Student: How does a nanobody grip a site where greasy side chains lie among exposed backbone groups and a lysine?

Tutor: It has to cover nonpolar surface while giving buried polar groups partners. Our target is an archaeal AMMECR1 domain-containing protein. All structures and binding effects here are computational predictions, not measurements.

Student: The target sequence is MEVTILTKPEPYSEPKKMLPDLVRIGRDGLIVSRGPFSGLLLPQVAPECGFDAMDFLSQTCLKAGLPPDAWLDEDTEVQHFEAQIFAEAAPEREVIEKSYADTTCGT

The starting nanobody is QVQLQESGGGSVQPGGSLTLSCAASGYTFSLAEMGWFRQAPGKENEGVAAIIIIFDIPTYADSVKGRFTISRDNAKDTVYLRMNSLKPEDTAIYYCASFDVSRVGSGEYDYWGQGTQVTVSS

Computed backbone of the complex, before any changes:
Amino acid sequence: MEVTILTKPEPYSEPKKMLPDLVRIGRDGLIVSRGPFSGLLLPQVAPECGFDAMDFLSQTCLKAGLPPDAWLDEDTEVQHFEAQIFAEAAPEREVIEKSYADTTCGT
Amino acid sequence: QVQLQESGGGSVQPGGSLTLSCAASGYTFSLAEMGWFRQAPGKENEGVAAIIIIFDIPTYADSVKGRFTISRDNAKDTVYLRMNSLKPEDTAIYYCASFDVSRVGSGEYDYWGQGTQVTVSS
């Protein structure tokens, strides 16, 4: 049985311009927030949609209802988290935990 | 089918308090981000507060920060907006809205409730 656990989101401490170098595609999920606006994309979204780090940052901003370059603004908080997968040997029945809905890219 | 149902609106004097509820059904609550929006007569819809359900992470508009608290109850698939120190400027129709964090979006919430009226007047 596999269990997915999300780590506690932490803000990036580095300058905003460095974020594209720090975002790990396929490992990091992102949260973008400014005022009442916030948005989250899970780690699997970027590789499934073919996003590089700049795309993923931009898409998370759009998810929050912010301009795609909002992650560069000092008023915008960008947090990261990752999914940790814990597997236990379960030779009996196959148990599939579907924690998240299927991803769709664009319309 | 996803449904969002607001409740708890009403009339209150300035300085009073109200708690709004938004009951959600028809989707996986833990994969939601839920928000409260409000629209006053003659004004555009504005964001008030939002919460990322899986992390219990709230965000607030500056105009309500310190006065409003958004929270979740995972057992009831419900989000609350506790509104304290209400002002006449808070008078509006309050809408609950939601989107799925596993999907790319266009910056608009996918699902909306029908709204509940909050009136703050002497």
């Amino acid at each position: 049985m596999e269990v997915t656990i999300l780590t506690k989101p932490e803000p990036y401490s580095e300058p905003k311009k460095m974020l594209p170098d720090l975002v790990r595609i396929g490992r990091d999920g992102l949260i973008v927030s400014r005022g009442p606006f916030s948005g989250l994309l899970l780690p699997q979204v970027a590789p499934e949609c073919g996003f590089d780090a700049m795309d993923f940052l931009s898409q998370t901003c759009l998810k929050a209802g912010l301009p795609p370059d909002a992650w560069l603004d000092e008023d915008t908080e960008v947090q990261h988290f990752e999914a940790q997968i814990f597997a236990e040997a379960a030779p009996e029945r196959e148990v599939i935990e579907k924690s998240y809905a299927d991803t769709t890219c664009g319309t | 089918q996803v449904q969002l149902q607001e409740s708890g609106g009403g009339s209150v004097q300035p300085g009073g308090s109200l708690t709004l509820s938004c009951a959600a059904s028809g989707y996986t609550f833990s994969l939601a981000e839920m928000g409260w929006f409000r629209q006053a007569p003659g004004k555009e819809n504005e964001g008030v507060a939002a919460i990322i359900i899986i992390f219990d992470i709230p965000t607030y508009a500056d105009s309500v920060k310190g006065r409003f608290t958004i929270s979740r109850d995972n057992a009831k698939d419900t989000v609350y907006l506790r509104m304290n120190s209400l002002k006449p400027e808070d008078t509006a129709i309050y809408y609950c809205a939601s989107f799925d964090v596993s999907r790319v979006g266009s910056g608009e919430y996918d699902y909306w409730g029908q709204g509940t009226q909050v009136t703050v007047s002497s």

Tutor: Numbering is sequential along each chain, with no antibody scheme. Residues belong to the binder unless I assign them to the target.

Student: Does L to S at position 31, in CDR1, retain, exceed or fall short of the starting binding?

Tutor: It is predicted to retain it. Serine gives up leucine's contact with target Y100, which seems dispensable. We keep the starting design.

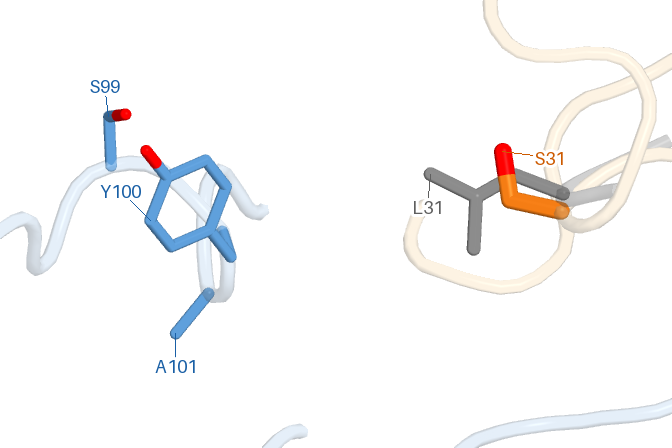
L to S at position 31 near target Y100, with the old side chain gray, the new one orange and target residues blue. The close-ups each come from a single predicted structure, whose polar contacts are dashed; some don't hold up in repeat predictions, and the text doesn't count them.

Student: With R to L at 103 and V to Q at 104, in CDR3, does binding go down?

Tutor: No, predicted binding stays level, so neither is kept. Position 103 bonds to target K63 through its backbone, which leucine also supplies. Glutamine trades contacts with target T104 and C105 for hydrogen bonds to target Q59 and K63.

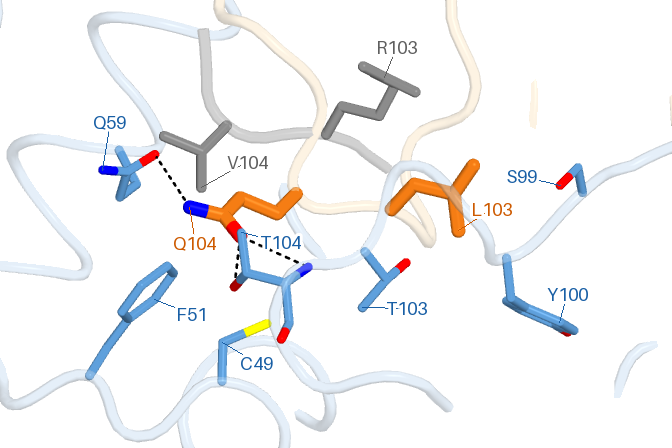
R to L at 103 and V to Q at 104, with target F51, Q59 and T104.

Student: What happens with L to I at 31 plus, in CDR2, I to P at 57 and T to I at 59?

Tutor: Predicted affinity falls sharply, and no reliable pose emerges. I57 had touched target P9, and T59 had hydrogen-bonded to the backbone of target P36. Isoleucine lacks that hydroxyl and proline may distort the loop, but the causes are inseparable.

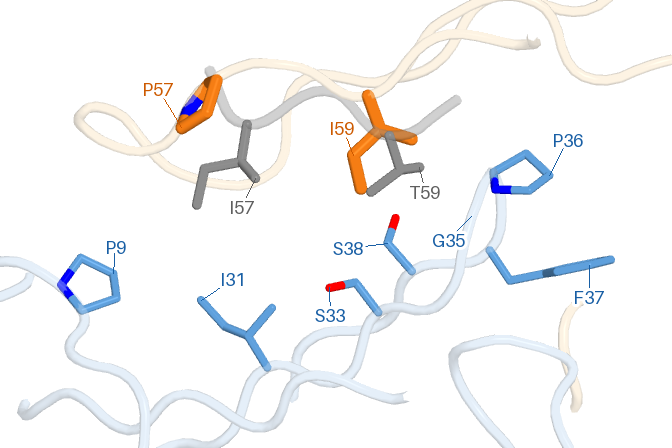
I to P at 57 and T to I at 59, with target P9 and P36.

Student: Is S to R at 102, in CDR3, favourable?

Tutor: It looks neutral in the model. A backbone bond to target T103 gives way to packing on target Y100 and D102, perhaps an even trade. The starting design stays.

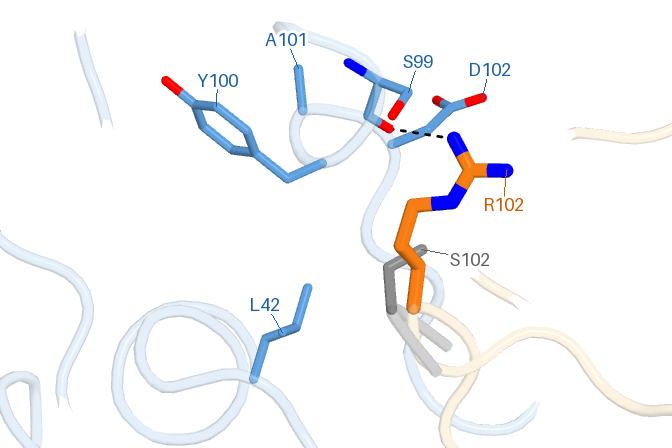
S to R at 102, with target Y100 and D102.

Student: Do I to V at 52, in CDR2, and V to A at 101, in CDR3, retain binding?

Tutor: They are predicted to, but are not kept. Both shorter side chains lose target L40. New CDR3 contacts with target A64 and Q59 may compensate.

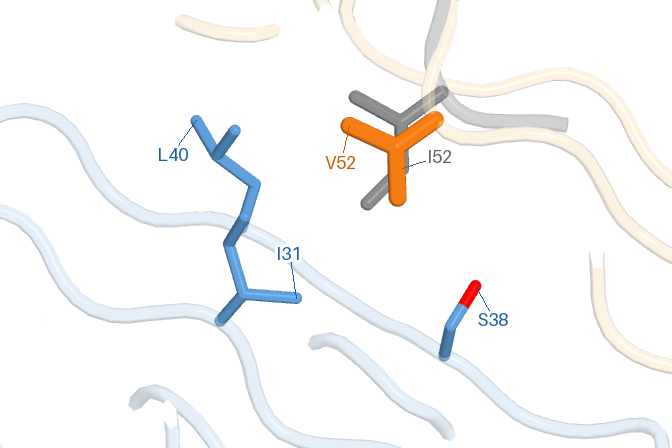
I to V at 52, with target I31 and L40.

Student: Does binding drop with F to K at 99 and S to K at 102, both in CDR3?

Tutor: No, predicted binding rises, making this the best design so far. F99 simply leaned on target K63, whereas lysine's amine can donate hydrogen bonds and reaches the backbone of target S38 and K63. K102 swaps its bond to target T103 for contact with target A101. Either edit could be responsible.

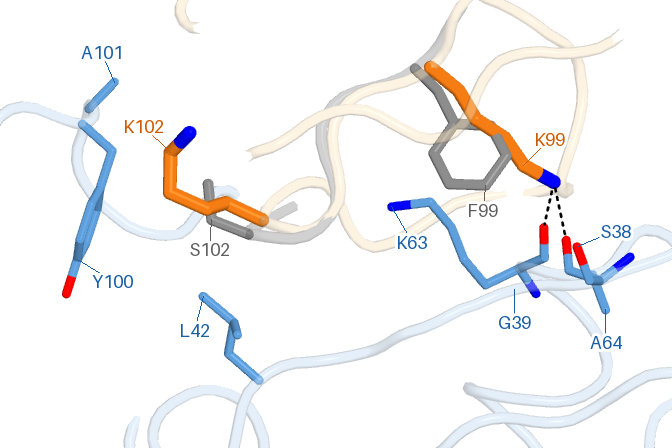
F to K at 99 and S to K at 102, with target S38, K63 and A101.

Student: What do L to Q at 31, T to I at 59 and D to Y at 100, in CDR3, do to affinity?

Tutor: Computed affinity falls, so we discard them. Q31 bonds to the backbone of target E97, I59 packs against target P36 and S38, and Y100 keeps the backbone bond to target K63. Elsewhere I52 loses target L40, but the contacts identify no clear culprit.

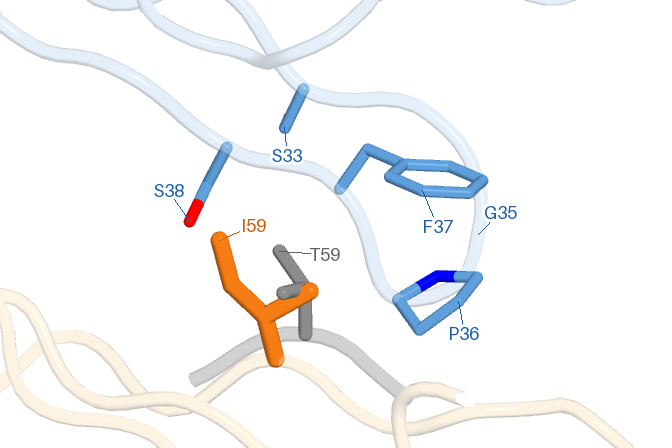
T to I at 59, with target P36 and S38.

Student: Are E to Y at 33, in CDR1, and G to V at 107, in CDR3, favourable?

Tutor: They are predicted to be unfavourable and are dropped. Tyrosine leaves target S38 for target G39, L40 and K63. Valine touches target L62 but loses glycine's backbone bond to it, perhaps because branching restricts the loop.

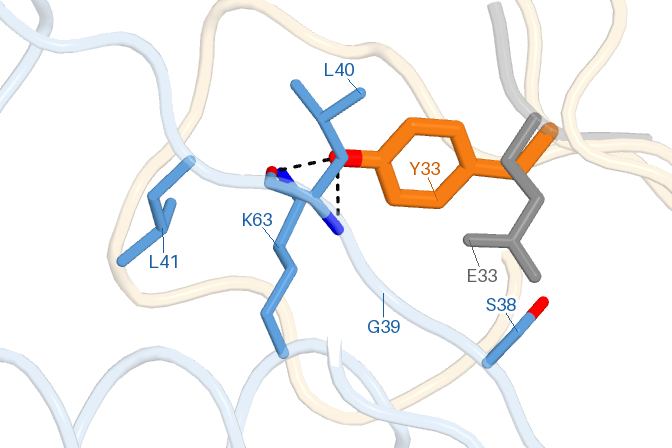
E to Y at 33, with target S38, L40 and K63.

Student: How does G to S at 105, in CDR3, compare with the best design so far?

Tutor: It exceeds it in predicted binding and is carried forward. Like glycine, serine only grazes the target, so the effect may be indirect: E33 moves from target S38 to bond with the backbone of target L40 and form a salt bridge with target K63.

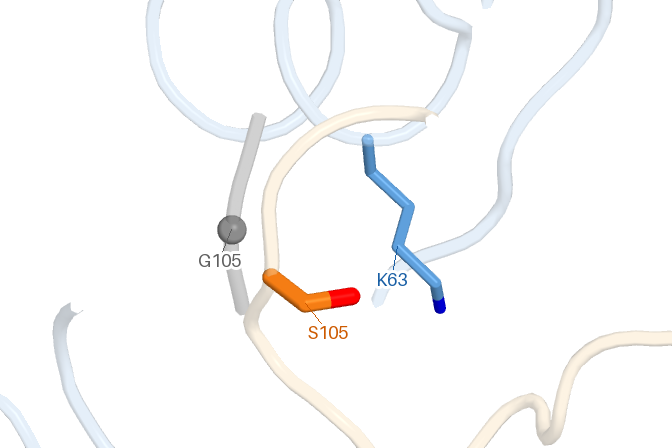
G to S at 105, with target K63.

Student: Does binding decline with L to D at 31, T to N at 59 and V to I at 101?

Tutor: No, modelled binding improves, and we keep all three. Position 31 has no stable contact either way. N59 bonds to target S33 instead of the backbone of target G35, and the larger I101 reaches target L40, a good nonpolar match. E33 returns to target S38, giving up its salt bridge. No edit earns sole credit.

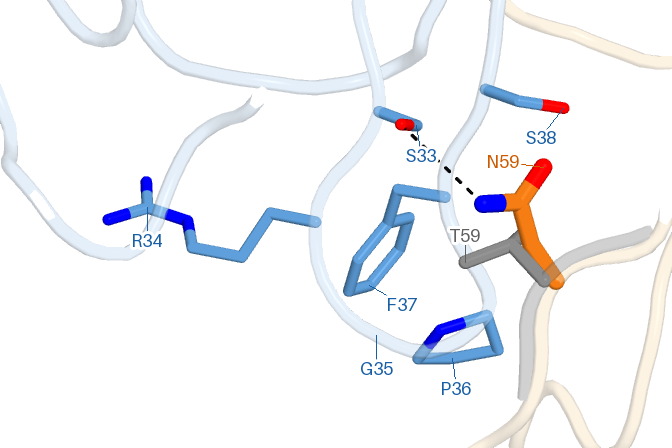
T to N at 59, with target S33, G35 and P36.

Student: What happens with I to P at 52, N to D at 59 and G to E at 107?

Tutor: Predicted affinity plunges, with no trustworthy pose, so none is kept. These positions had held target I31 and L40, S33, and L62, respectively. Proline may disrupt CDR2, and two new carboxylates may be costly to bury.

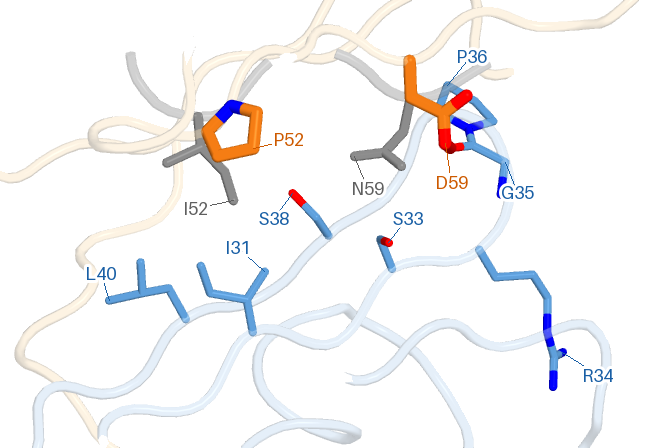
I to P at 52 and N to D at 59, with target I31, S33 and L40.

Student: Are A to T at 50, in CDR2, and S to I at 106, in CDR3, favourable?

Tutor: They look neutral computationally and are left out. Both positions had only brushed the target. T50 now bonds to the backbone of target P36 and I106 packs against target L62, yet extra contact brings no evident gain.

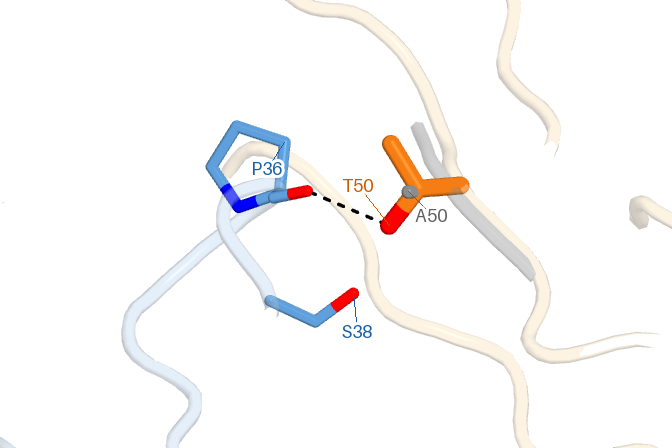
A to T at 50, with target P36 and S38.

Student: Does K to D at 99 match the best design so far?

Tutor: It falls short in the prediction, so lysine stays. Aspartate touches target K63 but loses both bonds to the target backbone. A carboxylate cannot donate to carbonyls, which suggests that a donor matters more here than a charge opposite to target K63.

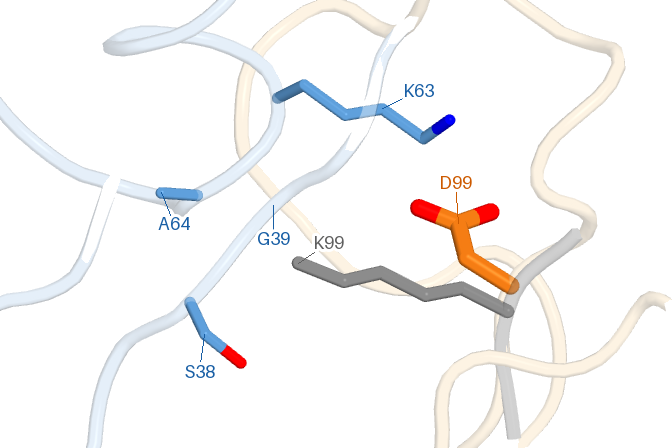
K to D at 99, with target S38 and K63.

Student: Does binding go down with E to Y at 33 and I to W at 52?

Tutor: Yes, predicted binding drops, and we reject both. Tryptophan exchanges target I31 for target S38 and G39, while tyrosine bonds to the backbone of target P36. Hydrogen bonds from N59, Y60 and D100 disappear, suggesting that the rings displace their neighbours.

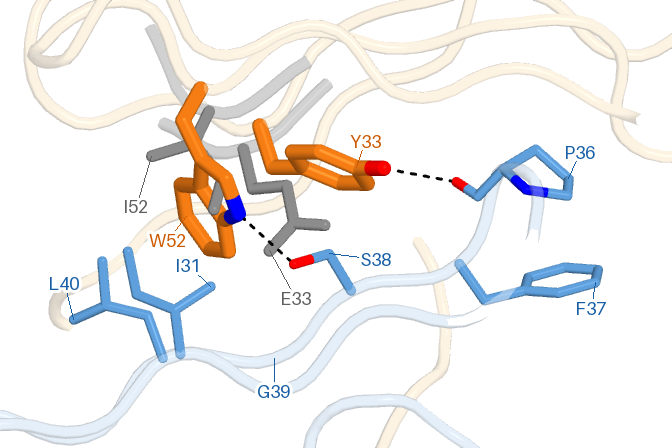
E to Y at 33 and I to W at 52, with target P36, S38 and L40.

Student: What do N to T at 59 and R to S at 103 do to affinity?

Tutor: Computed affinity holds steady, and neither is adopted. Threonine bonds to the backbone of target G35 in place of target S33. Serine preserves the backbone bond to target K63, so arginine's side chain again seems optional.

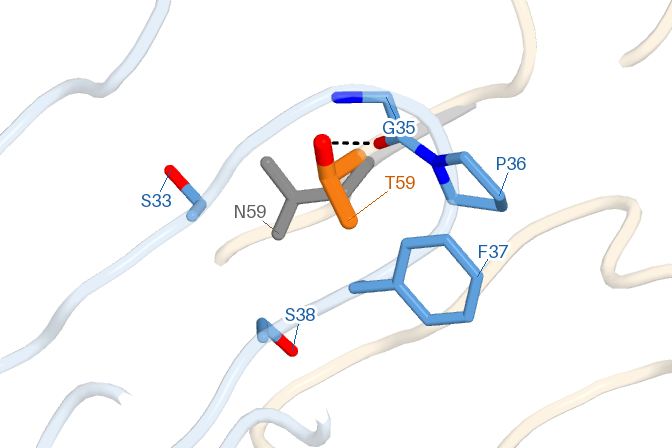
N to T at 59, with target S33, G35 and P36.

Student: Is I to V at 52 favourable on its own?

Tutor: The prediction is neutral, so isoleucine stays. Valine only skims target I31 and L40, while E33 moves onto target L40, possibly making up the difference.

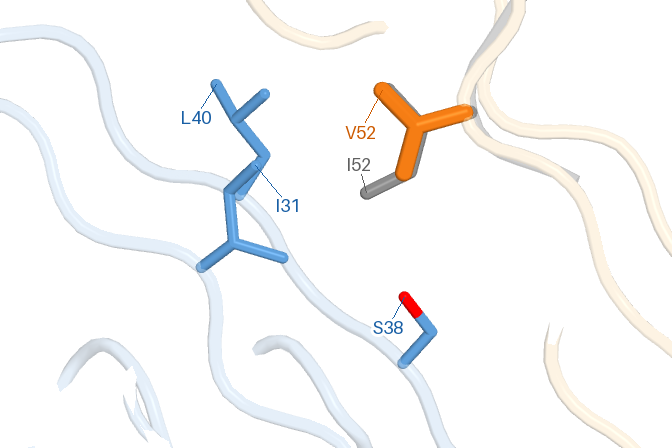
I to V at 52, with target I31 and L40.

Student: Does I to D at 101 retain binding?

Tutor: Predicted binding falls short, so I101 remains. Aspartate still lies against target L40, but a charge beside leucine probably sheds water without finding a partner.

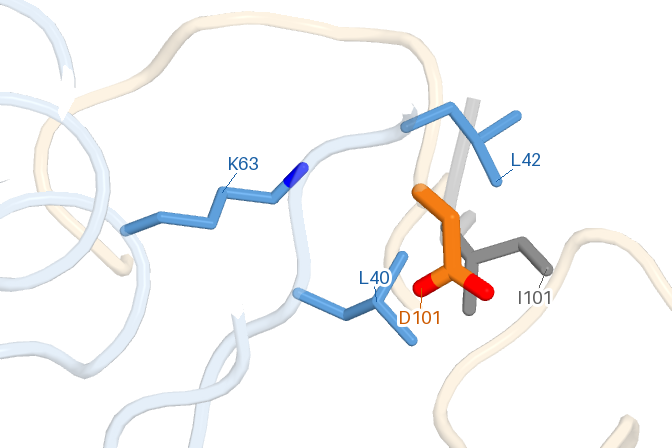
I to D at 101, with target L40 and L42.

Student: Does binding decrease with E to Q at 33, N to T at 59 and D to H at 100?

Tutor: Yes, steeply in the model. Q33 still bonds to target S38 and T59 switches to target G35, but H100 loses the backbone bond to target K63 and I101 leaves target L40. Since T59 was tolerated earlier, suspicion falls on the other two, both of which remove a negative charge.

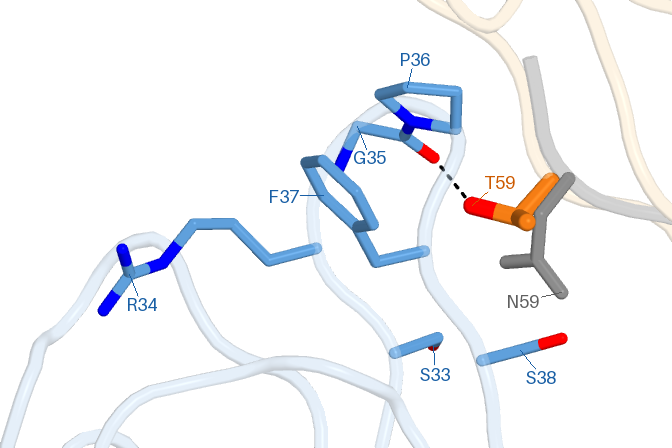
N to T at 59, with target S33, G35 and P36.

Student: Which design is best overall?

Tutor: The one from the tenth round, predicted to bind far better than the start, with a confidently modelled interface. It carries D31, N59, K99, I101, K102 and S105.

Its sequence is QVQLQESGGGSVQPGGSLTLSCAASGYTFSDAEMGWFRQAPGKENEGVAAIIIIFDIPNYADSVKGRFTISRDNAKDTVYLRMNSLKPEDTAIYYCASKDIKRVSSGEYDYWGQGTQVTVSS

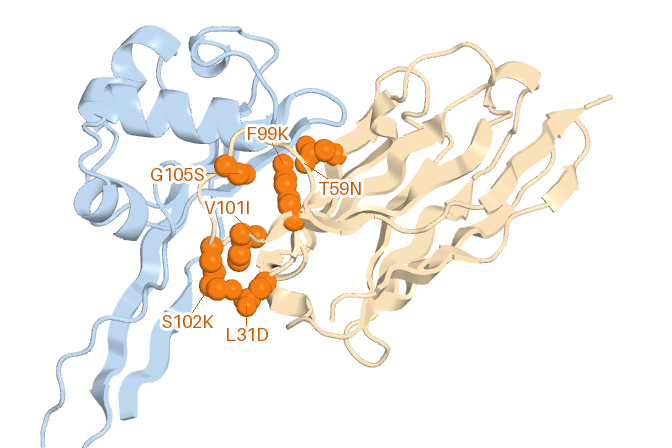
The final complex, with the target pale blue, the binder pale orange and the changed side chains as orange spheres.

Student: So what does this target want?

Tutor: The predictions favor nonpolar cover from I52, I54, F55, I57 and I101 over target L6, P9, I31, L40 and F81, although 54 and 55 go unedited. They favor lysine at 99 for the target backbone, asparagine or threonine at 59, glutamate at 33, and a CDR3 whose backbone at 100, 103 and 107 bonds to target K63 and L62. Positions 31 and 103 seem tolerant, and serine beats glycine at 105.

They argue against aspartate at 99 or 101. Less certainly, because these edits come in combinations, they discourage proline in CDR2, bulky rings at 33 or 52, and replacing D100 or G107.